Reading the interface of a nanobody against a DNA-binding protein

The target is a protein from Gammaproteobacteria that contains a methylated-DNA-[protein]-cysteine S-methyltransferase DNA binding domain.

Target sequence: MNNFAQQVFAFVYQVPAGKVATYGDIAKLAGMPSNARQVGKVLSRLPADSKLPWYRIVNSQGKISLPGDRGDYQRQQLAAEGILLSAHGTISLKTYRIATDYI

The binder is a 122-residue nanobody that starts as: QVQLVESGGALVQPGGSLRLSCAASGFLDGDSIMRWYRQAPGKEREWVATIVFRGDIKAYEDSVKGRFTISRDDARNTVYLQMNSLKPEDTAVYYCAKLTMNRRRGRFTASWGQGTQVTVSS

Co-folded model of the target and the binder:
Amino acid sequence: MNNFAQQVFAFVYQVPAGKVATYGDIAKLAGMPSNARQVGKVLSRLPADSKLPWYRIVNSQGKISLPGDRGDYQRQQLAAEGILLSAHGTISLKTYRIATDYI
Amino acid sequence: QVQLVESGGALVQPGGSLRLSCAASGFLDGDSIMRWYRQAPGKEREWVATIVFRGDIKAYEDSVKGRFTISRDDARNTVYLQMNSLKPEDTAVYYCAKLTMNRRRGRFTASWGQGTQVTVSS
């Protein structure tokens, strides 16, 4: 699955600081719109301190679903970029999600 | 600012082949992401193929996989779509696009060509 993983990396790399994308957004950009779970699997193999900003990818509800230290790291990195979590632990997709002209 | 011009569209019989070209007027750097889309009458524009220049990574929509090949010629600043085993359902206007992230807006945008008509008919 090298070609899919490399496309995921290319599009995740493009997500700028202070913004997020969903796993579904990345799957659509990578040309495989039904493969949101595979995006998650590809990104889960990266070391936490990867240069790839995997931490800018959140689920479709704006939630950080990763447990333990990896989820904590994600929250810390997003906070450092000025992204605020709600009282319920969610990120406002209206505020922070990238936009695309998918056509 | 990149301008894109598609060419090579034609009328062909089922089973035939065509090669579409997308000539870029501006520089296509090593981070370029280029795509082919198509739009049949009365239908939404749909993605066909992607080439990510970094790593020369290619991806295809399921219905064209094995029949279409995306490629590039850096010396000519051109991206190609080789289309084999053409079917009537491949009839569409084909567009090439360059995807760009506007980092200030957080928006992926596309620069589009004008399109080239492909018609597959007996």
């Amino acid at each position: 699955m090298n070609n899919f993983a490399q496309q995921v990396f290319a599009f995740v790399y493009q997500v700028p600081a202070g913004k997020v994308a969903t796993y579904g957004d990345i799957a659509k950009l990578a040309g495989m719109p039904s493969n949101a779970r595979q995006v998650g699997k590809v990104l889960s193999r990266l070391p936490a301190d990867s240069k790839l900003p995997w931490y800018r990818i959140v689920n479709s509800q704006g939630k950080i679903s990763l447990p333990g230290d990896r989820g904590d790291y994600q929250r810390q990195q997003l906070a450092a970029e000025g992204i605020l979590l709600s009282a319920h632990g969610t990120i406002s997709l209206k505020t922070y999600r990238i936009a695309t002209d998918y056509i | 600012q990149v301008q894109l011009v598609e060419s090579g569209g034609a009328l062909v019989q089922p089973g035939g082949s065509l090669r579409l070209s997308c000539a870029a007027s501006g520089f296509l750097d090593g981070d370029s992401i280029m795509r082919w889309y198509r739009q049949a009458p009365g239908k939404e524009r749909e993605w066909v193929a992607t080439i990510v220049f970094r790593g020369d990574i290619k991806a295809y929509e399921d219905s064209v996989k094995g029949r279409f090949t995306i490629s590039r010629d850096d010396a000519r600043n051109t991206v190609y779509l080789q289309m084999n085993s053409l079917k009537p359902e491949d009839t569409a206007v084909y567009y090439c696009a360059k995807l760009t992230m506007n980092r200030r807006r957080g928006r992926f945008t596309a620069s589009w060509g004008q399109g080239t008509q492909v018609t597959v008919s007996s």

The target's site combines helical residues, including Gln7, Ala10, Phe11, Tyr13, Gln14 and Leu29, with loop residues, including Pro16 and Ile98 through Tyr102. Numbering runs sequentially along each chain and follows no antibody scheme.

Every structure and binding outcome here comes from computation rather than experiment. Each mutant is built on the baseline, the best design so far, and compared with it. All edits are in the binder, whose variable loops are CDR1, CDR2 and CDR3.

1. Binder Arg103 rests against target Pro16, Lys58 grazes target Asn3, and Thr100 has no steady partner. What do Lys58 to Ile, Thr100 to Ser and Arg103 to Tyr do to affinity? Prediction: They lower it. The mutant cannot be placed reliably on the target, so there are no new contacts to explain the decline.

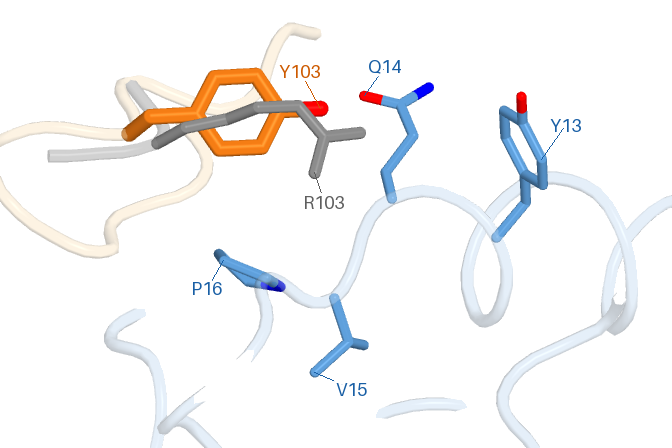
Arg103 to Tyr is shown near target Tyr13 through Pro16, with the old side chain gray, the new one orange and target residues blue. Here and below, any dashes link polar atoms that lie close in one sampled model; the text follows the consensus of the predictions, so the two can differ.

2. Binder Ile57 touches target Gln6, Met101 meets target Gln14, Pro16 and Ile98, and Phe108 sits among target Phe11, Gln14, Leu29 and Ile98. What is the expected effect of Ile57 to Arg, Met101 to Leu and Phe108 to Glu? Prediction: Binding is greatly diminished. No dependable pose emerges. Burying a carboxylate among mostly nonpolar side chains is one plausible cost.

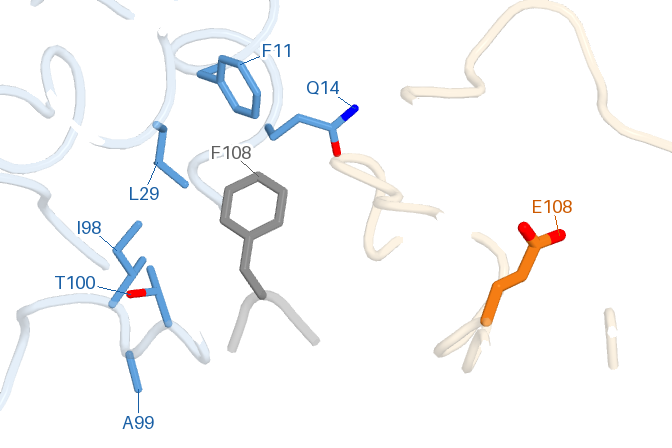
Phe108 to Glu is overlaid on the baseline's pose beside target Phe11, Gln14, Leu29 and Ile98.

3. Binder Gly106 shares a backbone hydrogen bond with target Ala99, while Thr109 makes no lasting contact. How would you evaluate Gly106 to Phe with Thr109 to Arg? Prediction: Affinity decreases. The new contacts are uncertain. Glycine allows backbone angles that other residues resist, and CDR3 may need that freedom here.

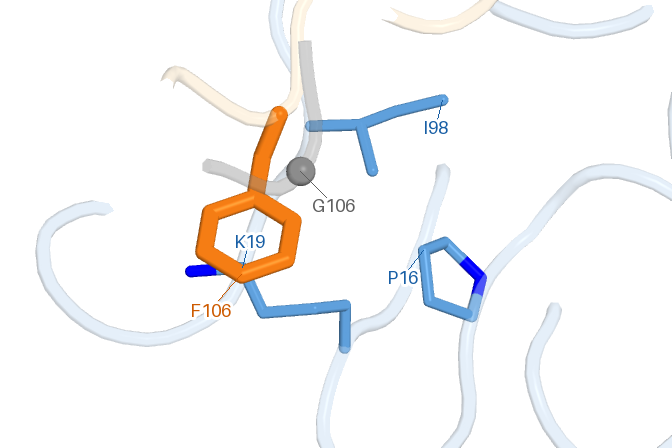
Gly106 to Phe is shown with target Pro16, Lys19 and Ile98.

4. Next to that backbone bond, binder Arg107 leans on target Ala99 and forms a salt bridge with target Asp101. What do Gly106 to Trp and Arg107 to Asn do to affinity? Prediction: They lower it sharply. The binder's placement is unresolved, but a bulky ring could distort the loop, and neutral Asn cannot supply a salt bridge.

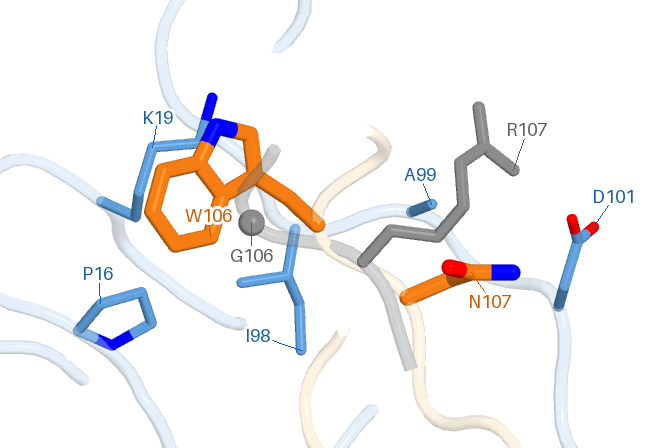
Gly106 to Trp and Arg107 to Asn appear with target Pro16, Ile98, Ala99 and Asp101.

5. Binder Arg103 contacts target Pro16, Arg107 pairs with target Asp101, and Phe108 covers the patch around target Leu29. What should we expect from Arg103 to Tyr, Arg107 to Val and Phe108 to Asn? Prediction: Much weaker binding. There is no trustworthy pose. Giving up both a charge pair and a hydrophobic anchor may leave CDR3 with little grip.

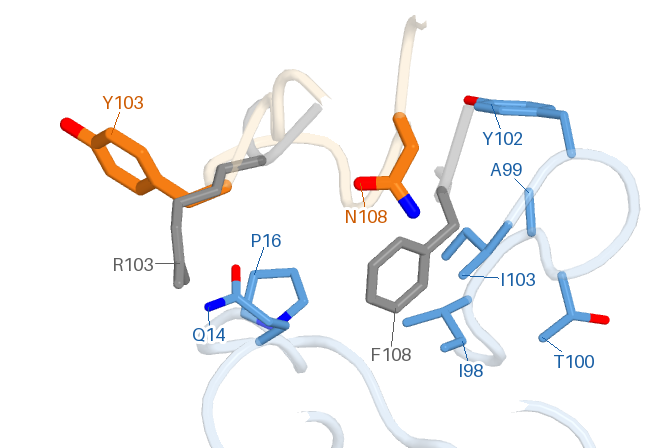
Phe108 to Asn and Arg103 to Tyr appear with target Gln14, Pro16 and Ile98 through Thr100.

6. Binder Ile33 touches target Phe11, Arg35 hydrogen-bonds to the backbone of target Leu29, and Arg107 pairs with target Asp101. How do you assess Ile33 to Val, Arg35 to Lys and Arg107 to Asn? Prediction: Affinity decreases greatly. The complex is poorly defined. Val and Lys preserve chemical character but shorten reach, which may compound the loss of the salt bridge.

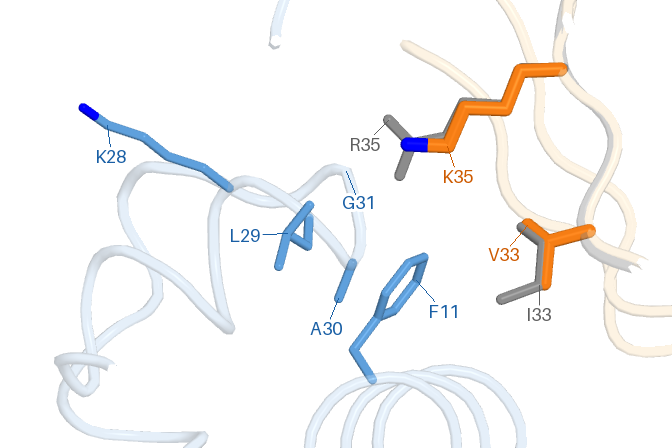
Arg35 to Lys and Ile33 to Val are overlaid on the baseline's pose near target Phe11 and Lys28 through Gly31.

7. Binder Val52 meets target Ala10, Ala59 meets target Gln7, and Phe108 lies against target Phe11 and Leu29. What do Val52 to Ser, Ala59 to His and Phe108 to Thr do to affinity? Prediction: They lower it substantially. No clear binding arrangement results. Small polar residues at 52 and 108 probably cover the nonpolar surface less well.

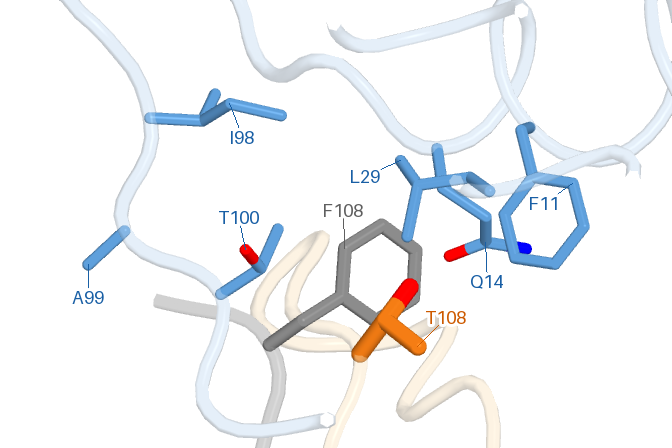
Phe108 to Thr is shown with target Phe11, Gln14, Leu29 and Ile98.

8. Binder Val52 touches only target Ala10, and Arg105 brushes target Lys19. What is the expected effect of Val52 to Phe and Arg105 to Trp? Prediction: Binding is enhanced, and both edits enter the baseline. Phe52 spreads across target Gln7, Ala10 and Phe11, whereas Trp105 still only skims target Lys19. Broader coverage of the helix is the likely reason, although neither edit is tested alone.

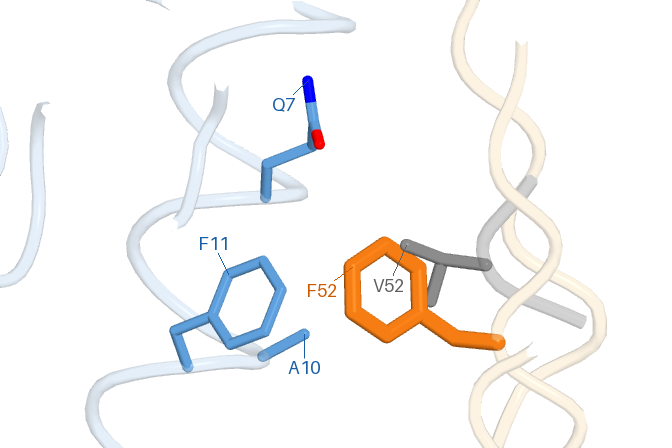
Val52 to Phe is shown with target Gln7, Ala10 and Phe11.

9. Binder Phe52 now covers that helix, Arg54 lies against target Tyr13 and hydrogen-bonds to it, and Phe108 additionally reaches target Thr100 and Ile103. How would you evaluate Phe52 to Val, Arg54 to Tyr and Phe108 to Tyr? Prediction: Affinity decreases sharply. Val52 keeps only target Ala10, Tyr54 finds no steady partner, and Tyr108 loses target Gln14 and Thr100. Binder Ala59 also parts from target Asn3. Thinner packing in both loops probably contributes.

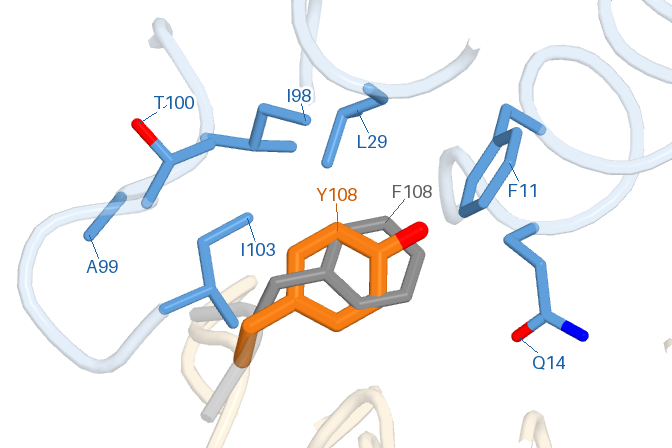
Phe108 to Tyr appears with target Phe11, Gln14, Leu29, Ile98, Thr100 and Ile103.

10. Binder Arg54 engages target Tyr13, Leu99 touches target Phe11 and Ile103, and Arg107 rests on target Ala99. What do Arg54 to Lys, Leu99 to His and Arg107 to Gly do to affinity? Prediction: They lower it greatly. The pose is uncertain. Polar His may suit those hydrophobic neighbors poorly, and a second consecutive glycine may slacken CDR3.

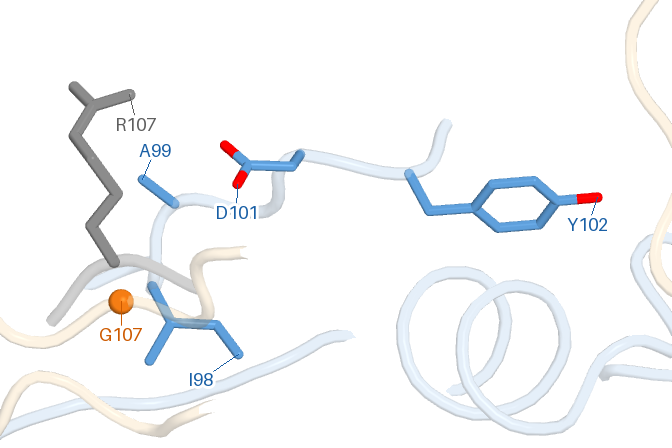
Arg107 to Gly is shown with target Ile98, Ala99, Asp101 and Tyr102.

11. Binder Asp31 grazes target Gln14, Phe108 occupies the patch around target Leu29, and Thr109 lacks a stable contact. What should we expect from Asp31 to Val, Phe108 to Tyr and Thr109 to Val? Prediction: Binding is strongly diminished. No reliable contacts can be read. Tyr108 again accompanies a large loss, suggesting that its hydroxyl is awkward to accommodate.

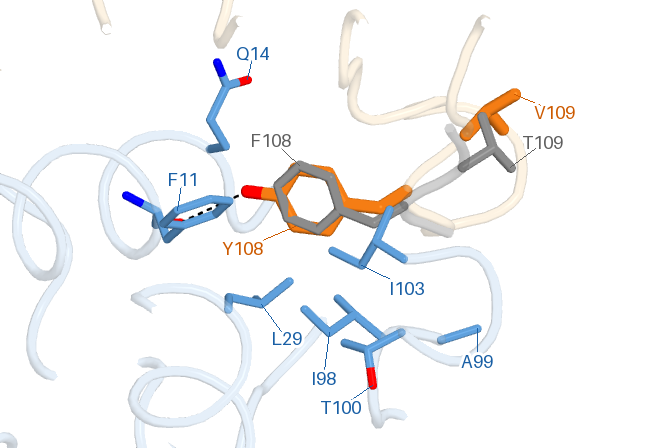
Phe108 to Tyr and Thr109 to Val appear with target Phe11, Leu29, Ile98 and Ile103.

12. Binder Ala59 fits against target Asn3 and Gln7, while Thr109 has no regular partner. How do you assess Ala59 to Ile with Thr109 to Val? Prediction: Affinity decreases substantially. The mutant has no settled pose. Branched Ile may crowd a space suited to a methyl group, but Val109, shared with the previous mutant, could also be responsible.

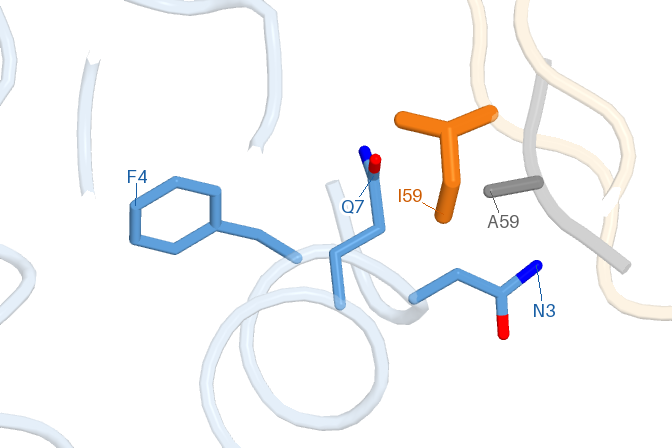
Ala59 to Ile is shown with target Asn3, Phe4 and Gln7.

13. Binder Arg54 bonds to target Tyr13, Ala59 touches target Asn3 and Gln7, and Gly106 pairs with the backbone of target Ala99. What do Arg54 to Lys, Ala59 to Ser and Gly106 to Glu do to affinity? Prediction: They lower it steeply. Without a dependable structure the cause stays open, though the result fits a need for glycine at 106.

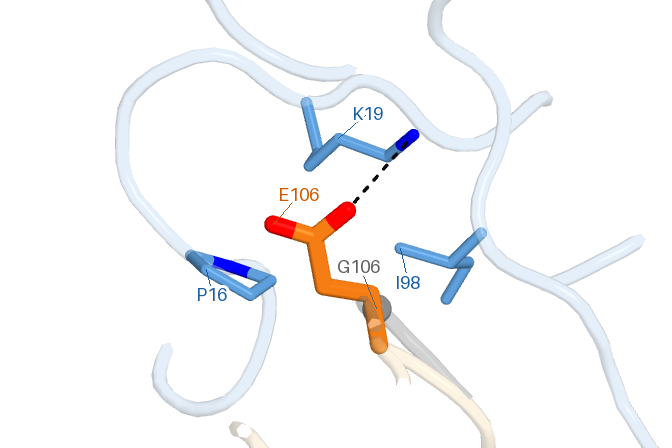
Gly106 to Glu is shown with target Pro16, Lys19 and Ile98.

14. Binder Arg54 bonds to target Tyr13, Lys58 brushes target Asn3, and Phe108 contacts target Phe11, Gln14, Leu29, Ile98, Thr100 and Ile103. What is the expected effect of Arg54 to Val, Lys58 to Glu and Phe108 to Leu? Prediction: Binding is enhanced, and all three edits carry forward. Val54 has no steady contact and Glu58 stays peripheral. Leu108 touches target Leu29 and Thr100, keeps the backbone hydrogen bond to target Ala99 and adds one to target Asp101. A smaller nonpolar side chain may let the backbones pair more closely, offsetting the lost packing, but that edit is not isolated.

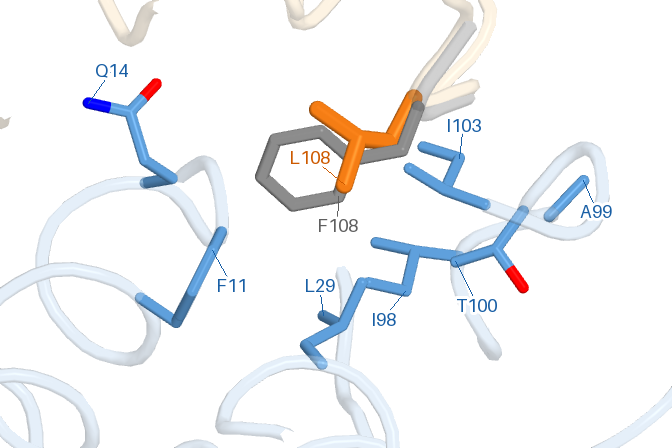
Phe108 to Leu appears with target Phe11, Leu29 and Ile98 through Thr100.

15. Binder Arg35 lies on target Phe11 and bonds to the backbone of target Leu29, Glu58 skims target Asn3, and Gly106 bonds to target Ala99. How would you evaluate Arg35 to Lys, Glu58 to Ala and Gly106 to Ser? Prediction: Affinity decreases greatly. The interface is unresolved. Lys may fall short of the backbone carbonyl, and even a small side chain at 106 may strain the loop.

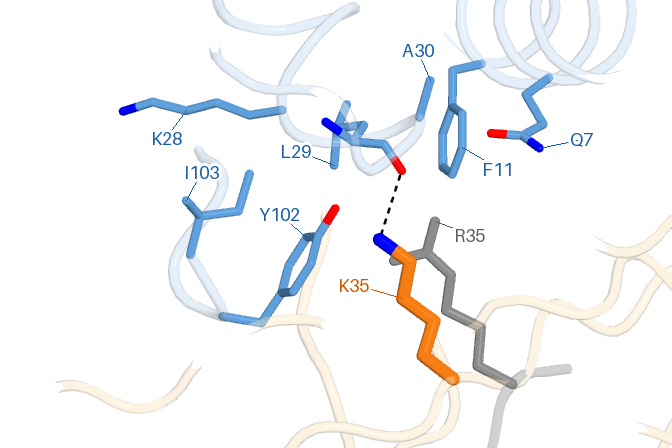
Arg35 to Lys is shown with target Gln7, Phe11, Leu29 and Tyr102.

16. Binder Asp31, Phe53 and Gly55 make no consistent contact with the target in this baseline. What do Asp31 to Asn, Phe53 to Lys and Gly55 to Leu do to affinity? Prediction: They raise it, and this mutant becomes the baseline. Asn31 makes a backbone hydrogen bond with target Gln14, Leu55 settles against target Phe9 and Tyr13, and Lys53 remains unengaged. Binder Phe52 trades target Gln7 and Phe11 for target Tyr13. Binder Ile33 gains target Ala10, binder Thr50 hydrogen-bonds to target Gln7, and binder Trp47 leaves target Gly31. The benefit plausibly comes from a wider, rearranged hold on the helix.

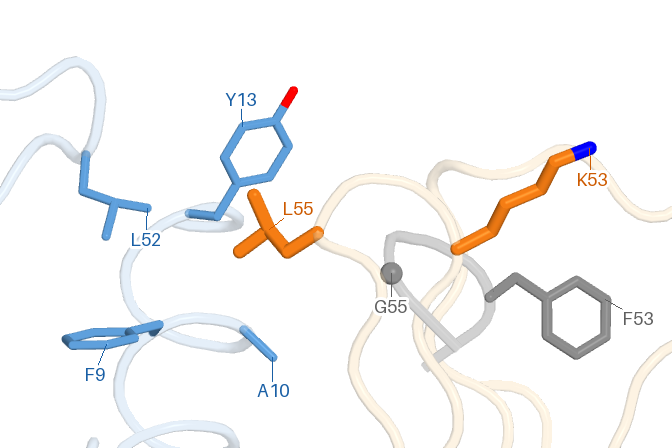
Gly55 to Leu and Phe53 to Lys appear with target Phe9, Ala10, Tyr13 and Leu52.

17. Binder Leu55 covers target Phe9 and Tyr13, Glu58 grazes target Asn3 and Gln6, and Arg103 touches target Pro16 near the like charge of target Arg56. What should we expect from Leu55 to Gly, Glu58 to Thr and Arg103 to Tyr? Prediction: Much weaker binding. No reliable pose is found. Losing the leucine's packing may outweigh any relief from charge repulsion, and Tyr103 may carry its own cost.

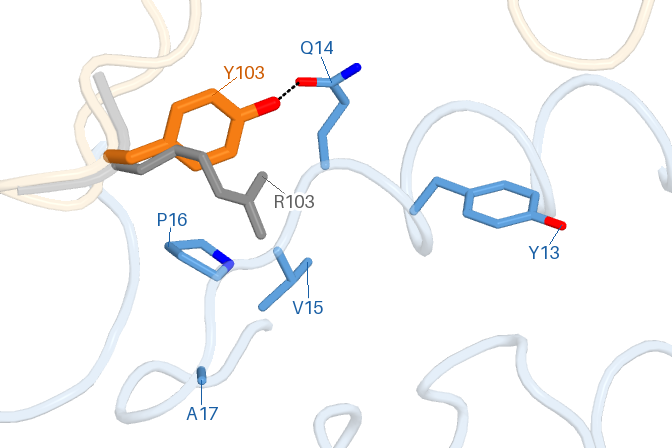
Arg103 to Tyr is shown with target Tyr13 through Ala17.

The best design is mutant 16, which has a confidently modelled interface and is predicted to bind far better than the start. It carries Asp31 to Asn, Val52 to Phe, Phe53 to Lys, Arg54 to Val, Gly55 to Leu, Lys58 to Glu, Arg105 to Trp and Phe108 to Leu.

Its sequence: QVQLVESGGALVQPGGSLRLSCAASGFLDGNSIMRWYRQAPGKEREWVATIFKVLDIEAYEDSVKGRFTISRDDARNTVYLQMNSLKPEDTAVYYCAKLTMNRRWGRLTASWGQGTQVTVSS

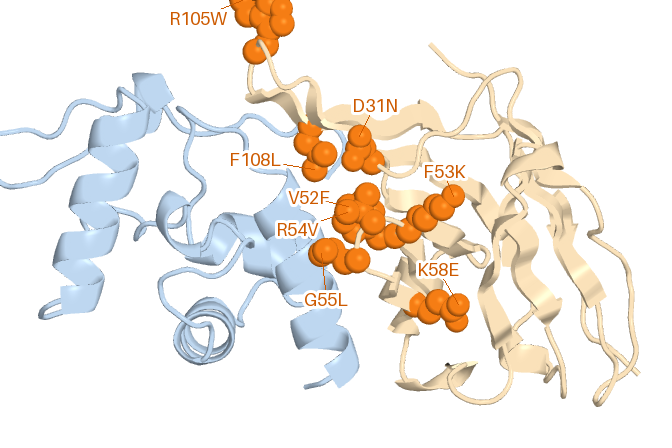
The whole final complex is shown with the target pale blue, the binder pale orange and side chains that differ from the start as orange spheres.

What does this target want from a binder? Since the edits always come in groups, each preference is an inference. Along the target helix bearing Phe9, Ala10, Phe11 and Tyr13, the predictions favor broad hydrophobic coverage: an aromatic ring at binder position 52 and aliphatic side chains at 33, 54, 55, 57 and 99. Hydrogen bonds border this surface, from binder Asn31 to target Gln14, binder Thr50 to target Gln7, and the long binder Arg35 to target Gln7 and Leu29.

At the target loop from Ile98 to Tyr102, the predictions favor backbone pairing with CDR3. That goes with glycine at binder position 106, Arg at 107 opposite target Asp101, and a fully nonpolar side chain at 108, where Leu serves in the best design despite being smaller than Phe.

The predictions disfavor mutants that put a polar or charged group at binder position 108, replace Gly106 or Arg107, shorten Arg35 to Lys, enlarge Ala59 or place Tyr at 103. They favor keeping that core while extending nonpolar contact from CDR2 onto the target helix.